Q: The target is a DUF4440 domain-containing protein from Cyanobacteriota.

Target sequence: MNSEIEAQIRECEARLYAAMSASEVSELDALIADDLLFAGPTGELATKAMDLDLHRTGGTQFHEFVPKELEIQVWSENFVLASARIFLSGIYLGNAFAGDYRYMRVWRKGKSGWQIAGGSVTAIV

Starting binder: MSEERRRLVEEKARSFRRLLDEFIRRNGDELKKAFGISAERLEERVEAFKRKIDRALRAGNEKLLGMNDEELQRLIAAQFAFNI

Predicted complex (target, then binder):
């Protein structure tokens, strides 16, 4: 059970990375819960709509997307914690950026599969 | 800390603060709108970031000490750039 659930979440993270890299809004829409609570690097909460809008409008464009670490902790058949370290570079609201990020994501299993329901990201200095 | 290293730390801290202030001048309005926050809240976060970087420089963070202006600009943007 835990090994199968872990494999499912590793697949979900891989799907997420591909969708983020390509700004695939329909896939991101499938992977992110409508009731998401997510805190950005400055501590402000983001919504699903804000994230999808950044991708849809080209406000975020990734040039480098380099996964480095992925640690998974199965809490139950319906809740999984993931910790991902990813190097990212690209354009954000017209500004070139490059940073090493630590994501903490809570994956929740719903009717149609796993979705990100909570988390935070830290920009590592 | 040697006098040469102290001078480097001070110079890098000044460059970082100048570049951060410029970034906020150009992008502050859009950042406030994107996060739904007041100018006061944004200033608080900018000051916290300044303290974090100043502390890291004074602690001898070699990566930061070695950054040129372009690298510092990208670091600054990364603090505010995020996706889920």
């Amino acid at each position: 059970m835990n090994s199968e659930i872990e494999a499912q979440i590793r697949e979900c993270e891989a799907r997420l990375y591909a969708a983020m890299s390509a700004s695939e809004v329909s896939e991101l829409d499938a992977l992110i819960a409508d009731d998401l609570l997510f805190a950005g690097p400055t501590g402000e909460l983001a919504t699903k709509a804000m994230d999808l809008d950044l991708h849809r409008t080209g406000g975020t464009q990734f040039h480098e997307f380099v996964p480095k670490e992925l640690e998974i902790q199965v809490w139950s058949e319906n809740f999984v914690l993931a910790s991902a370290r990813i190097f990212l570079s690209g354009i954000y609201l017209g500004n070139a950026f490059a940073g090493d990020y630590r994501y903490m994501r809570v994956w929740r299993k719903g009717k149609s599969g796993w979705q990100i329901a909570g988390g935070s990201v830290t920009a590592i200095v | 800390m040697s006098e040469e290293r102290r001078r480097l730390v001070e110079e890098k801290a000044r460059s970082f603060r100048r570049l951060l202030d410029e970034f906020i001048r150009r992008n502050g309005d859009e950042l406030k709108k994107a996060f739904g926050i007041s100018a006061e809240r944004l200033e608080e976060r900018v000051e916290a970031f300044k303290r974090k970087i100043d502390r890291a420089l004074r602690a001898g963070n070699e990566k930061l000490l070695g950054m040129n202006d372009e690298e510092l600009q990208r670091l600054i943007a990364a603090q505010f750039a995020f996706n889920i």

A: All the structures and binding effects discussed here come from computation rather than measurement.

Q: Does the first step, R45L, reduce how well the binder holds onto the target?

A: No, the predicted hold becomes firmer, and R45L enters the running best. In binder helix 2, Arg45 lies along target Thr42, Gly43 and Glu44, hydrogen-bonding to the Thr42 backbone and forming a salt bridge with Glu44. Leucine keeps only the packing against Thr42. Lost contacts don't explain a gain, though a compact nonpolar side chain may cost less to bury here.

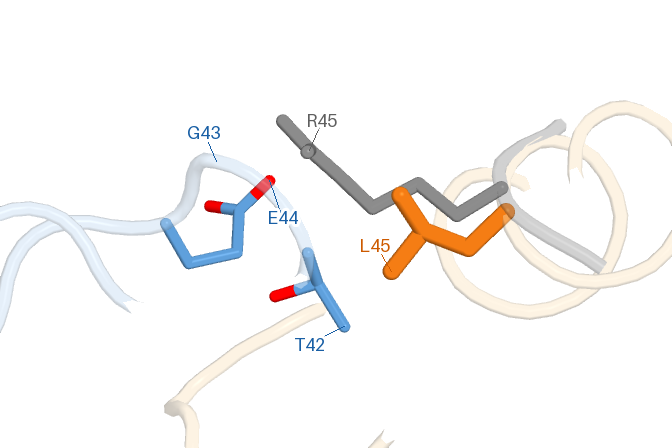
R45L beside target Thr42, Gly43 and Glu44, with the old side chain gray, the new one orange and target residues blue. Dashes in these pictures mark polar contacts in a single prediction; a bond that most other predictions lack is treated as absent in the text.

Q: R74K/I84V: good idea or bad idea for binding?

A: Good idea; predicted affinity rises, and both are carried forward. In binder helix 4, Lys74 preserves arginine's contacts with target Ala96, Phe97 and Ala98. At the binder's tip, Val84 keeps target Leu36, Phe38 and Asp51 and adds Ile32 and Ile116, which isoleucine also reaches in the starting design. Valine may sit more comfortably in this largely hydrophobic pocket, but the step doesn't separate the two replacements.

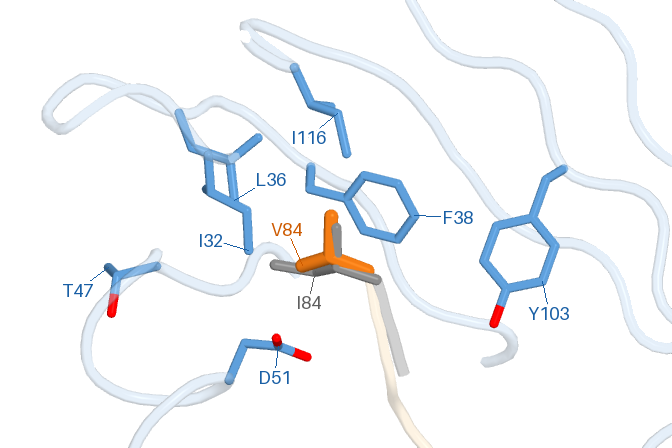
I84V among target Ile32, Leu36, Phe38, Asp51 and Ile116.

Q: Assess whether A81M damages binding to the target.

A: It doesn't; modelled binding is stable, and the running best keeps alanine. Ala81, in the binder's terminal loop, rests against target Tyr92 and Phe97. Methionine reaches Tyr101 as well, so this aromatic patch seems to have room for a longer side chain without rewarding it.

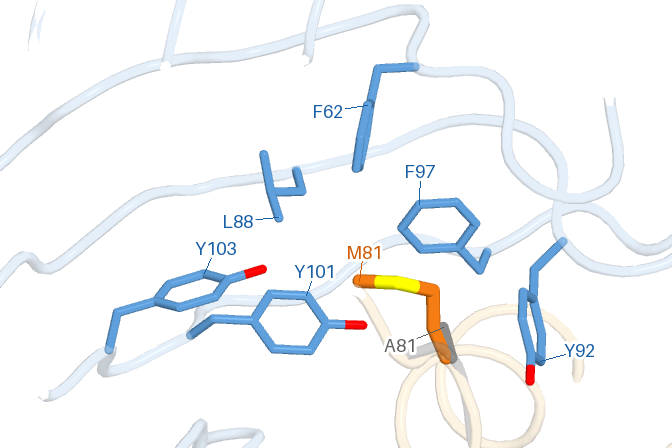
A81M near target Tyr92, Phe97 and Tyr101.

Q: Does the A78L/V84K variant show enhanced affinity over the running best?

A: No, predicted affinity is greatly diminished, and neither is kept. In binder helix 4, Leu78 extends alanine's contact with target Phe97 to neighbors including Ala98 and Ala123. Binder Lys84 forms a salt bridge with target Asp51 but gives up Ile32, Leu36 and Ile116. Placing a charge in that greasy pocket plausibly costs more than the bridge repays, although crowding by leucine could contribute.

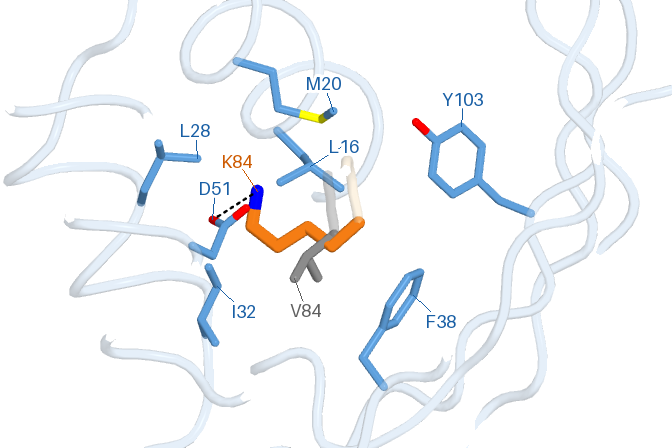
V84K with target Ile32, Phe38, Asp51 and Tyr103.

Q: Does A81G loosen the binder's hold on the target?

A: Yes, the computed hold is reduced, so Ala81 stays. Without its methyl group, this binder residue no longer leans on target Tyr92 and Phe97 and only grazes Pro41 and Tyr92. Given the methionine result, a small side chain appears sufficient here. Glycine may also make the loop more flexible.

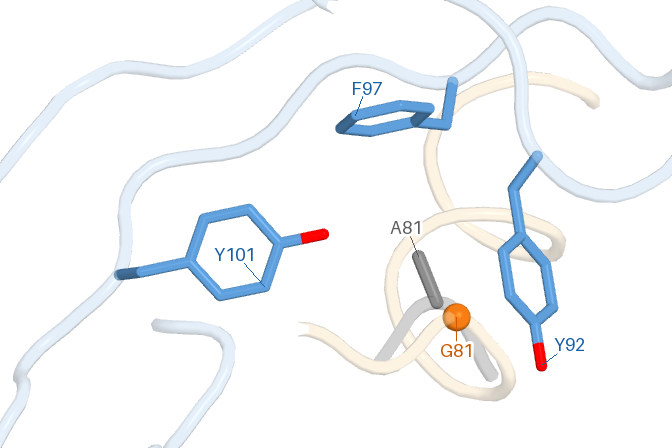
A81G beside target Tyr92, Phe97 and Tyr101.

Q: Is F23L/A81S a good idea or a bad one for binding?

A: A bad one; predicted binding drops sharply, and both are discarded. In binder helix 1, Leu23 touches target Asn95 just as phenylalanine does. Binder Ser81 keeps target Tyr92 and Phe97, and its backbone gains a hydrogen bond to Tyr101, while binder Ala78 loses Phe97. These shifts hardly explain so large a drop. A hydroxyl may suit the aromatic patch poorly, or the Phe23 ring may support the binder's fold.

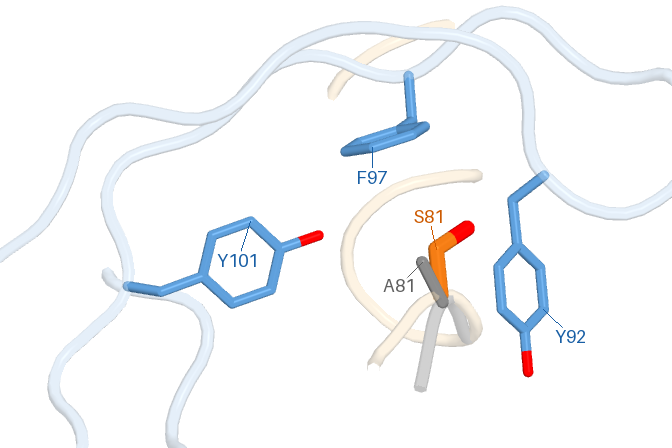
A81S beside target Tyr92, Phe97 and Tyr101.

Q: Assess whether A34V/Q79E harms binding.

A: It doesn't; binding is predicted to improve, and both join the running best. In binder helix 1, Ala34 only brushes target Met50 and Leu93, whereas valine settles against Leu93. In helix 4, Glu79 packs against target Pro41 in place of glutamine's hydrogen bond to that residue's backbone. Binder Leu45 also gains target Glu44. The added hydrophobic contact is a plausible cause, though either replacement could be responsible.

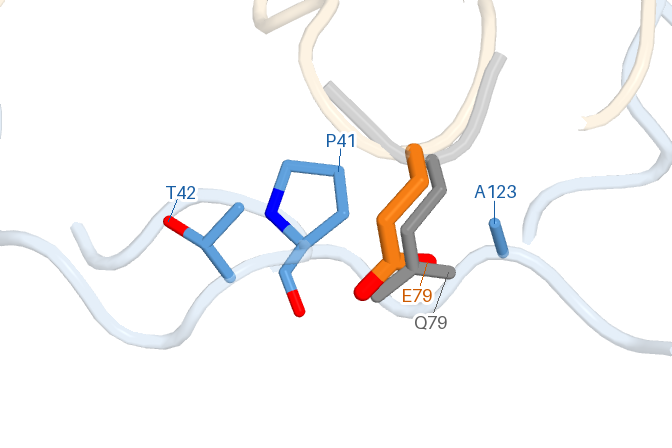
Q79E near target Pro41, Thr42 and Ala123.

Q: Does E79Y/V84I enhance affinity over the running best?

A: No, computed affinity is diminished, so Glu79 and Val84 remain. Binder Tyr79 contacts target Thr42 instead of Pro41. Binder Ile84 still occupies the pocket but loses target Ile116 and the hydrogen bond from its own backbone to Asp51. That agrees with a preference for valine, although both comparisons with isoleucine involve a second replacement.

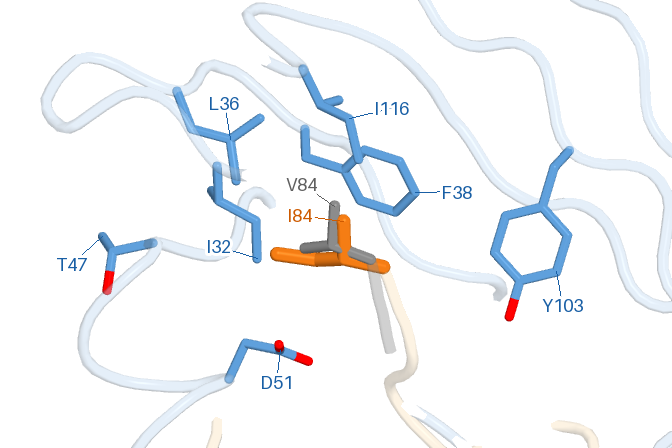
V84I among target Ile32, Leu36, Phe38, Asp51 and Ile116.

Q: Does F35R/N83M reduce how well the binder grips the target?

A: Yes, the modelled grip weakens, and neither is adopted. In binder helix 1, Arg35 trades phenylalanine's nonpolar contact with target Met50 for a hydrogen bond to Thr42. In the terminal loop, Met83 keeps target Phe62 and reaches Leu88 and Phe97, but the hydrogen bonds to Thr60 and Tyr103 disappear. The backbone of binder Phe80 also loses its bond to target Tyr92, so the longer methionine may be displacing the tail. The arginine could matter as much.

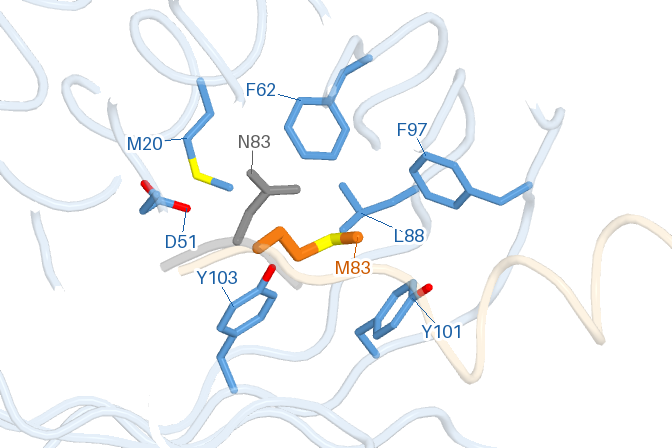
N83M with target Phe62, Leu88, Phe97 and Tyr103.

Q: R26V/A56V: good or bad for binding?

A: Bad; predicted binding drops, and the running best stands. Arg26 in binder helix 1 only skims target Asn95, and valine there has no lasting contact. Position 56 in helix 2 stays at the fringe of target Val125. The effect may be indirect, since binder Lys52 loses its hydrogen bond to the target Ala123 backbone and binder Ile53 comes away from Val125.

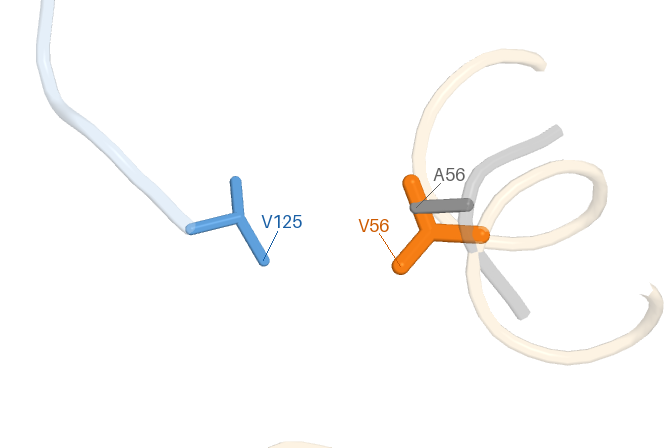
A56V beside target Val125.

Q: Assess whether R41K/K52L damages binding.

A: It does; computed binding suffers badly, and both helix 2 replacements are dropped. Binder Lys41 preserves arginine's salt bridge with target Glu44. Binder Leu52, however, loses both lysine's hydrogen bond to the target Ala123 backbone and its packing against Val125, and binder Ile53 and Asn61 also release Val125. Losing this attachment to the target's C-terminal end seems the likelier cause, though it isn't isolated.

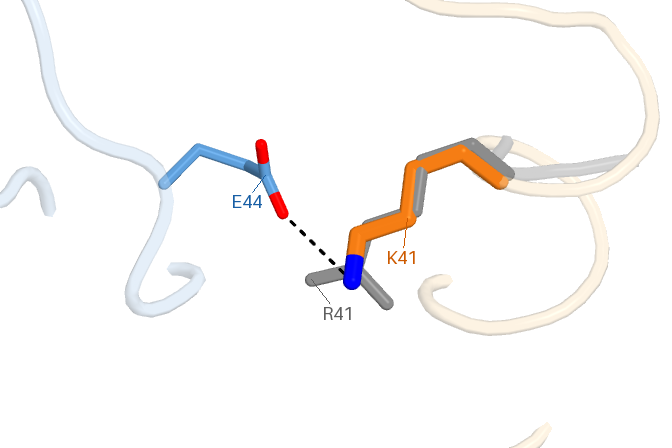
R41K beside target Glu44.

Q: Does the I37Y variant have higher affinity than the running best?

A: No, its predicted affinity is lower, so isoleucine stays. Ile37, in the loop after binder helix 1, makes only glancing contact with target Glu44, and tyrosine finds no stable partner. Meanwhile binder Val34 loses target Leu93, and binder Leu45 loses Glu44. The bulky ring may disturb how the neighboring helices sit.

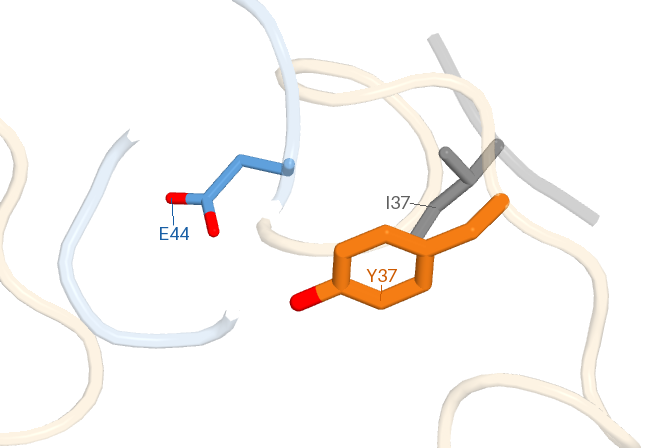
I37Y near target Glu44.

Q: Does F80S/N83S weaken the hold on the target?

A: Yes, the predicted hold is much weaker, and neither is retained. At the end of binder helix 4, Ser80 keeps the bond from its backbone to target Tyr92 but lacks the ring that covers Thr42. Binder Ser83 keeps target Phe62 and Tyr103 while hydrogen-bonding to His55 instead of Thr60. Removing a large hydrophobic side chain may be the main cost, but the two effects can't be separated.

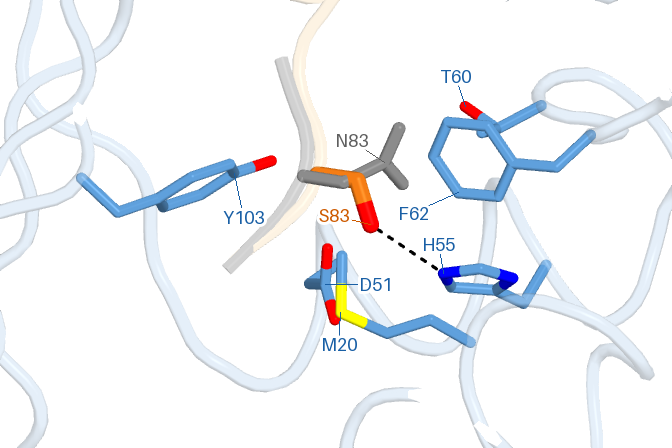
N83S with target His55, Thr60, Phe62 and Tyr103.

Q: F35W/N83A: good idea or bad idea?

A: Good idea; modelled affinity rises, and both enter the running best. Binder Trp35 keeps phenylalanine's contact with target Met50, adds Glu44 and Ala46, and hydrogen-bonds to Tyr92, as suits a broad ring with an NH group. Binder Ala83 gives up asparagine's contacts with target Thr60 but retains Phe62 and Tyr103, and the backbone of binder Phe82 now bonds to Thr60. Tryptophan may supply the gain while the loop compensates, though alanine could help too.

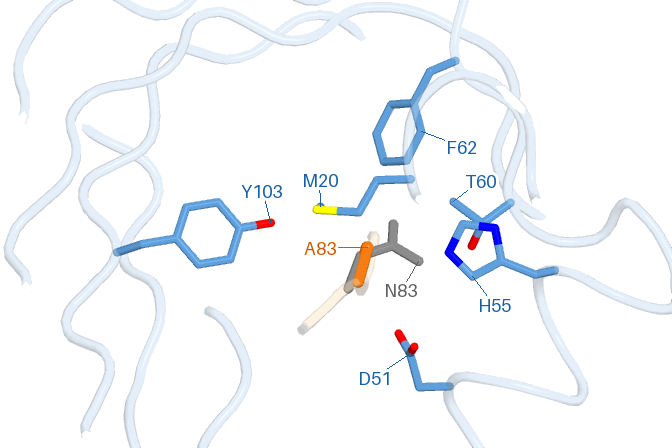
N83A with target His55, Thr60, Phe62 and Tyr103.

Q: Assess whether W35L/F80L hurts binding.

A: It does; predicted binding suffers, so both aromatic residues stay. Binder Leu35 loses tryptophan's packing and hydrogen bond, scarcely reaching target Thr42 and Met50. Binder Leu80, like serine, keeps the bond to target Tyr92 but loses Thr42. Binder Lys52 also lets go of target Ala123 and Val125. Leucine is probably too small to replace the ring at one or both positions.

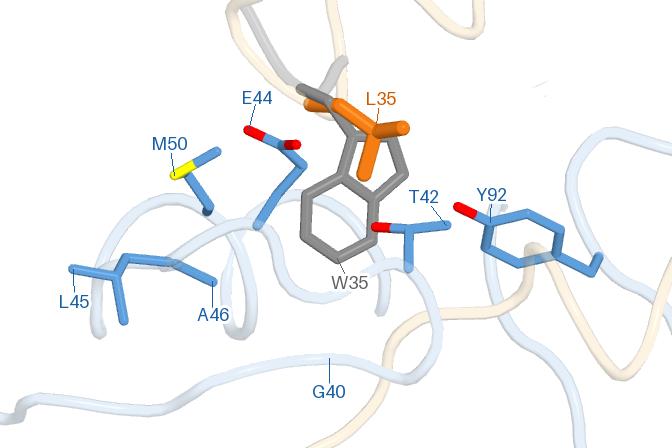
W35L among target Thr42, Glu44, Ala46, Met50 and Tyr92.

Q: Does R26K/L31Q show enhanced affinity over the running best?

A: No, computed affinity is comparable, and the running best is unchanged. In binder helix 1, Lys26 loses only arginine's faint contact with target Asn95. Nearby, Gln31 keeps leucine's contact with target Tyr92 and adds a hydrogen bond to it, but loses Leu93, which may be an even trade.

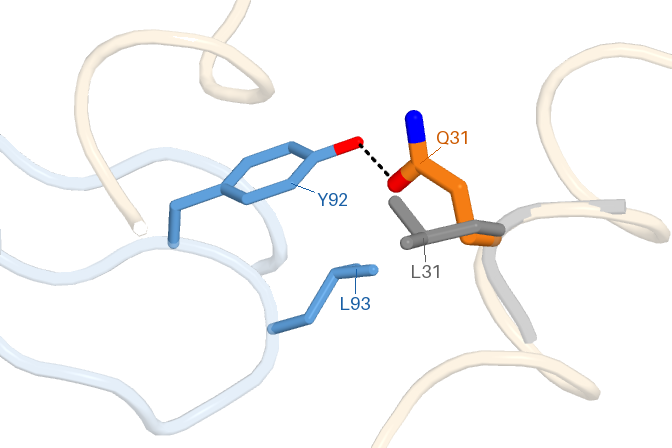
L31Q beside target Tyr92 and Leu93.

Q: Which design is best overall?

A: The one carrying A34V/F35W/R45L/R74K/Q79E/N83A/I84V. It is predicted to bind far better than the starting binder, and its interface is modelled with confidence.

Final binder: MSEERRRLVEEKARSFRRLLDEFIRRNGDELKKVWGISAERLEELVEAFKRKIDRALRAGNEKLLGMNDEELQKLIAAEFAFAV

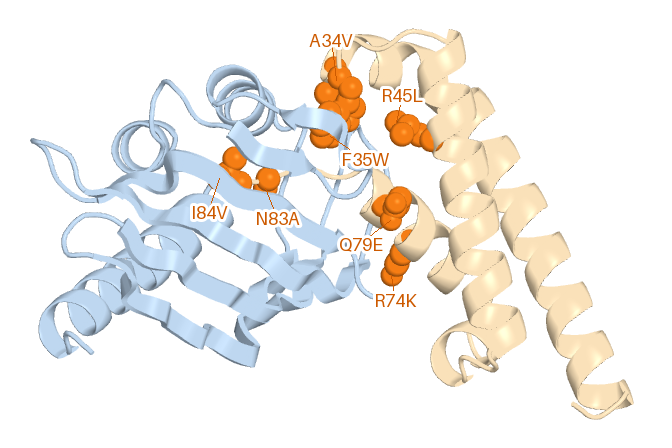
The whole final complex, with the target pale blue, the binder pale orange and side chains that differ from the start as orange spheres.

Q: What does this target want from a binder?

A: The predictions favor a nonpolar binder tail whose backbone supplies hydrogen bonds to target Asp51, Thr60, Tyr92, Tyr103 and Arg105. In that tail, Phe80 covers target Thr42, Phe82 lies against target Phe38 and Met50, and Val84 fits beside target Ile32 and Ile116. Alanine suffices at binder positions 81 and 83, while Lys74, Ala77 and Ala78 line target Phe97.

Elsewhere, the favored binder has a large aromatic at 35 between target Met50 and Tyr92, valine at 34 against target Leu93, and leucine at 45 against target Thr42. It keeps a positive charge at 41 for target Glu44 and lysine at 52 for the target's C-terminal end.

The predictions disfavor glycine at binder position 81 and tyrosine at 37. With less certainty, because these come from paired replacements, they also argue against lysine at 84, serine at 81, leucine at 52, and removing the rings at 35 and 80.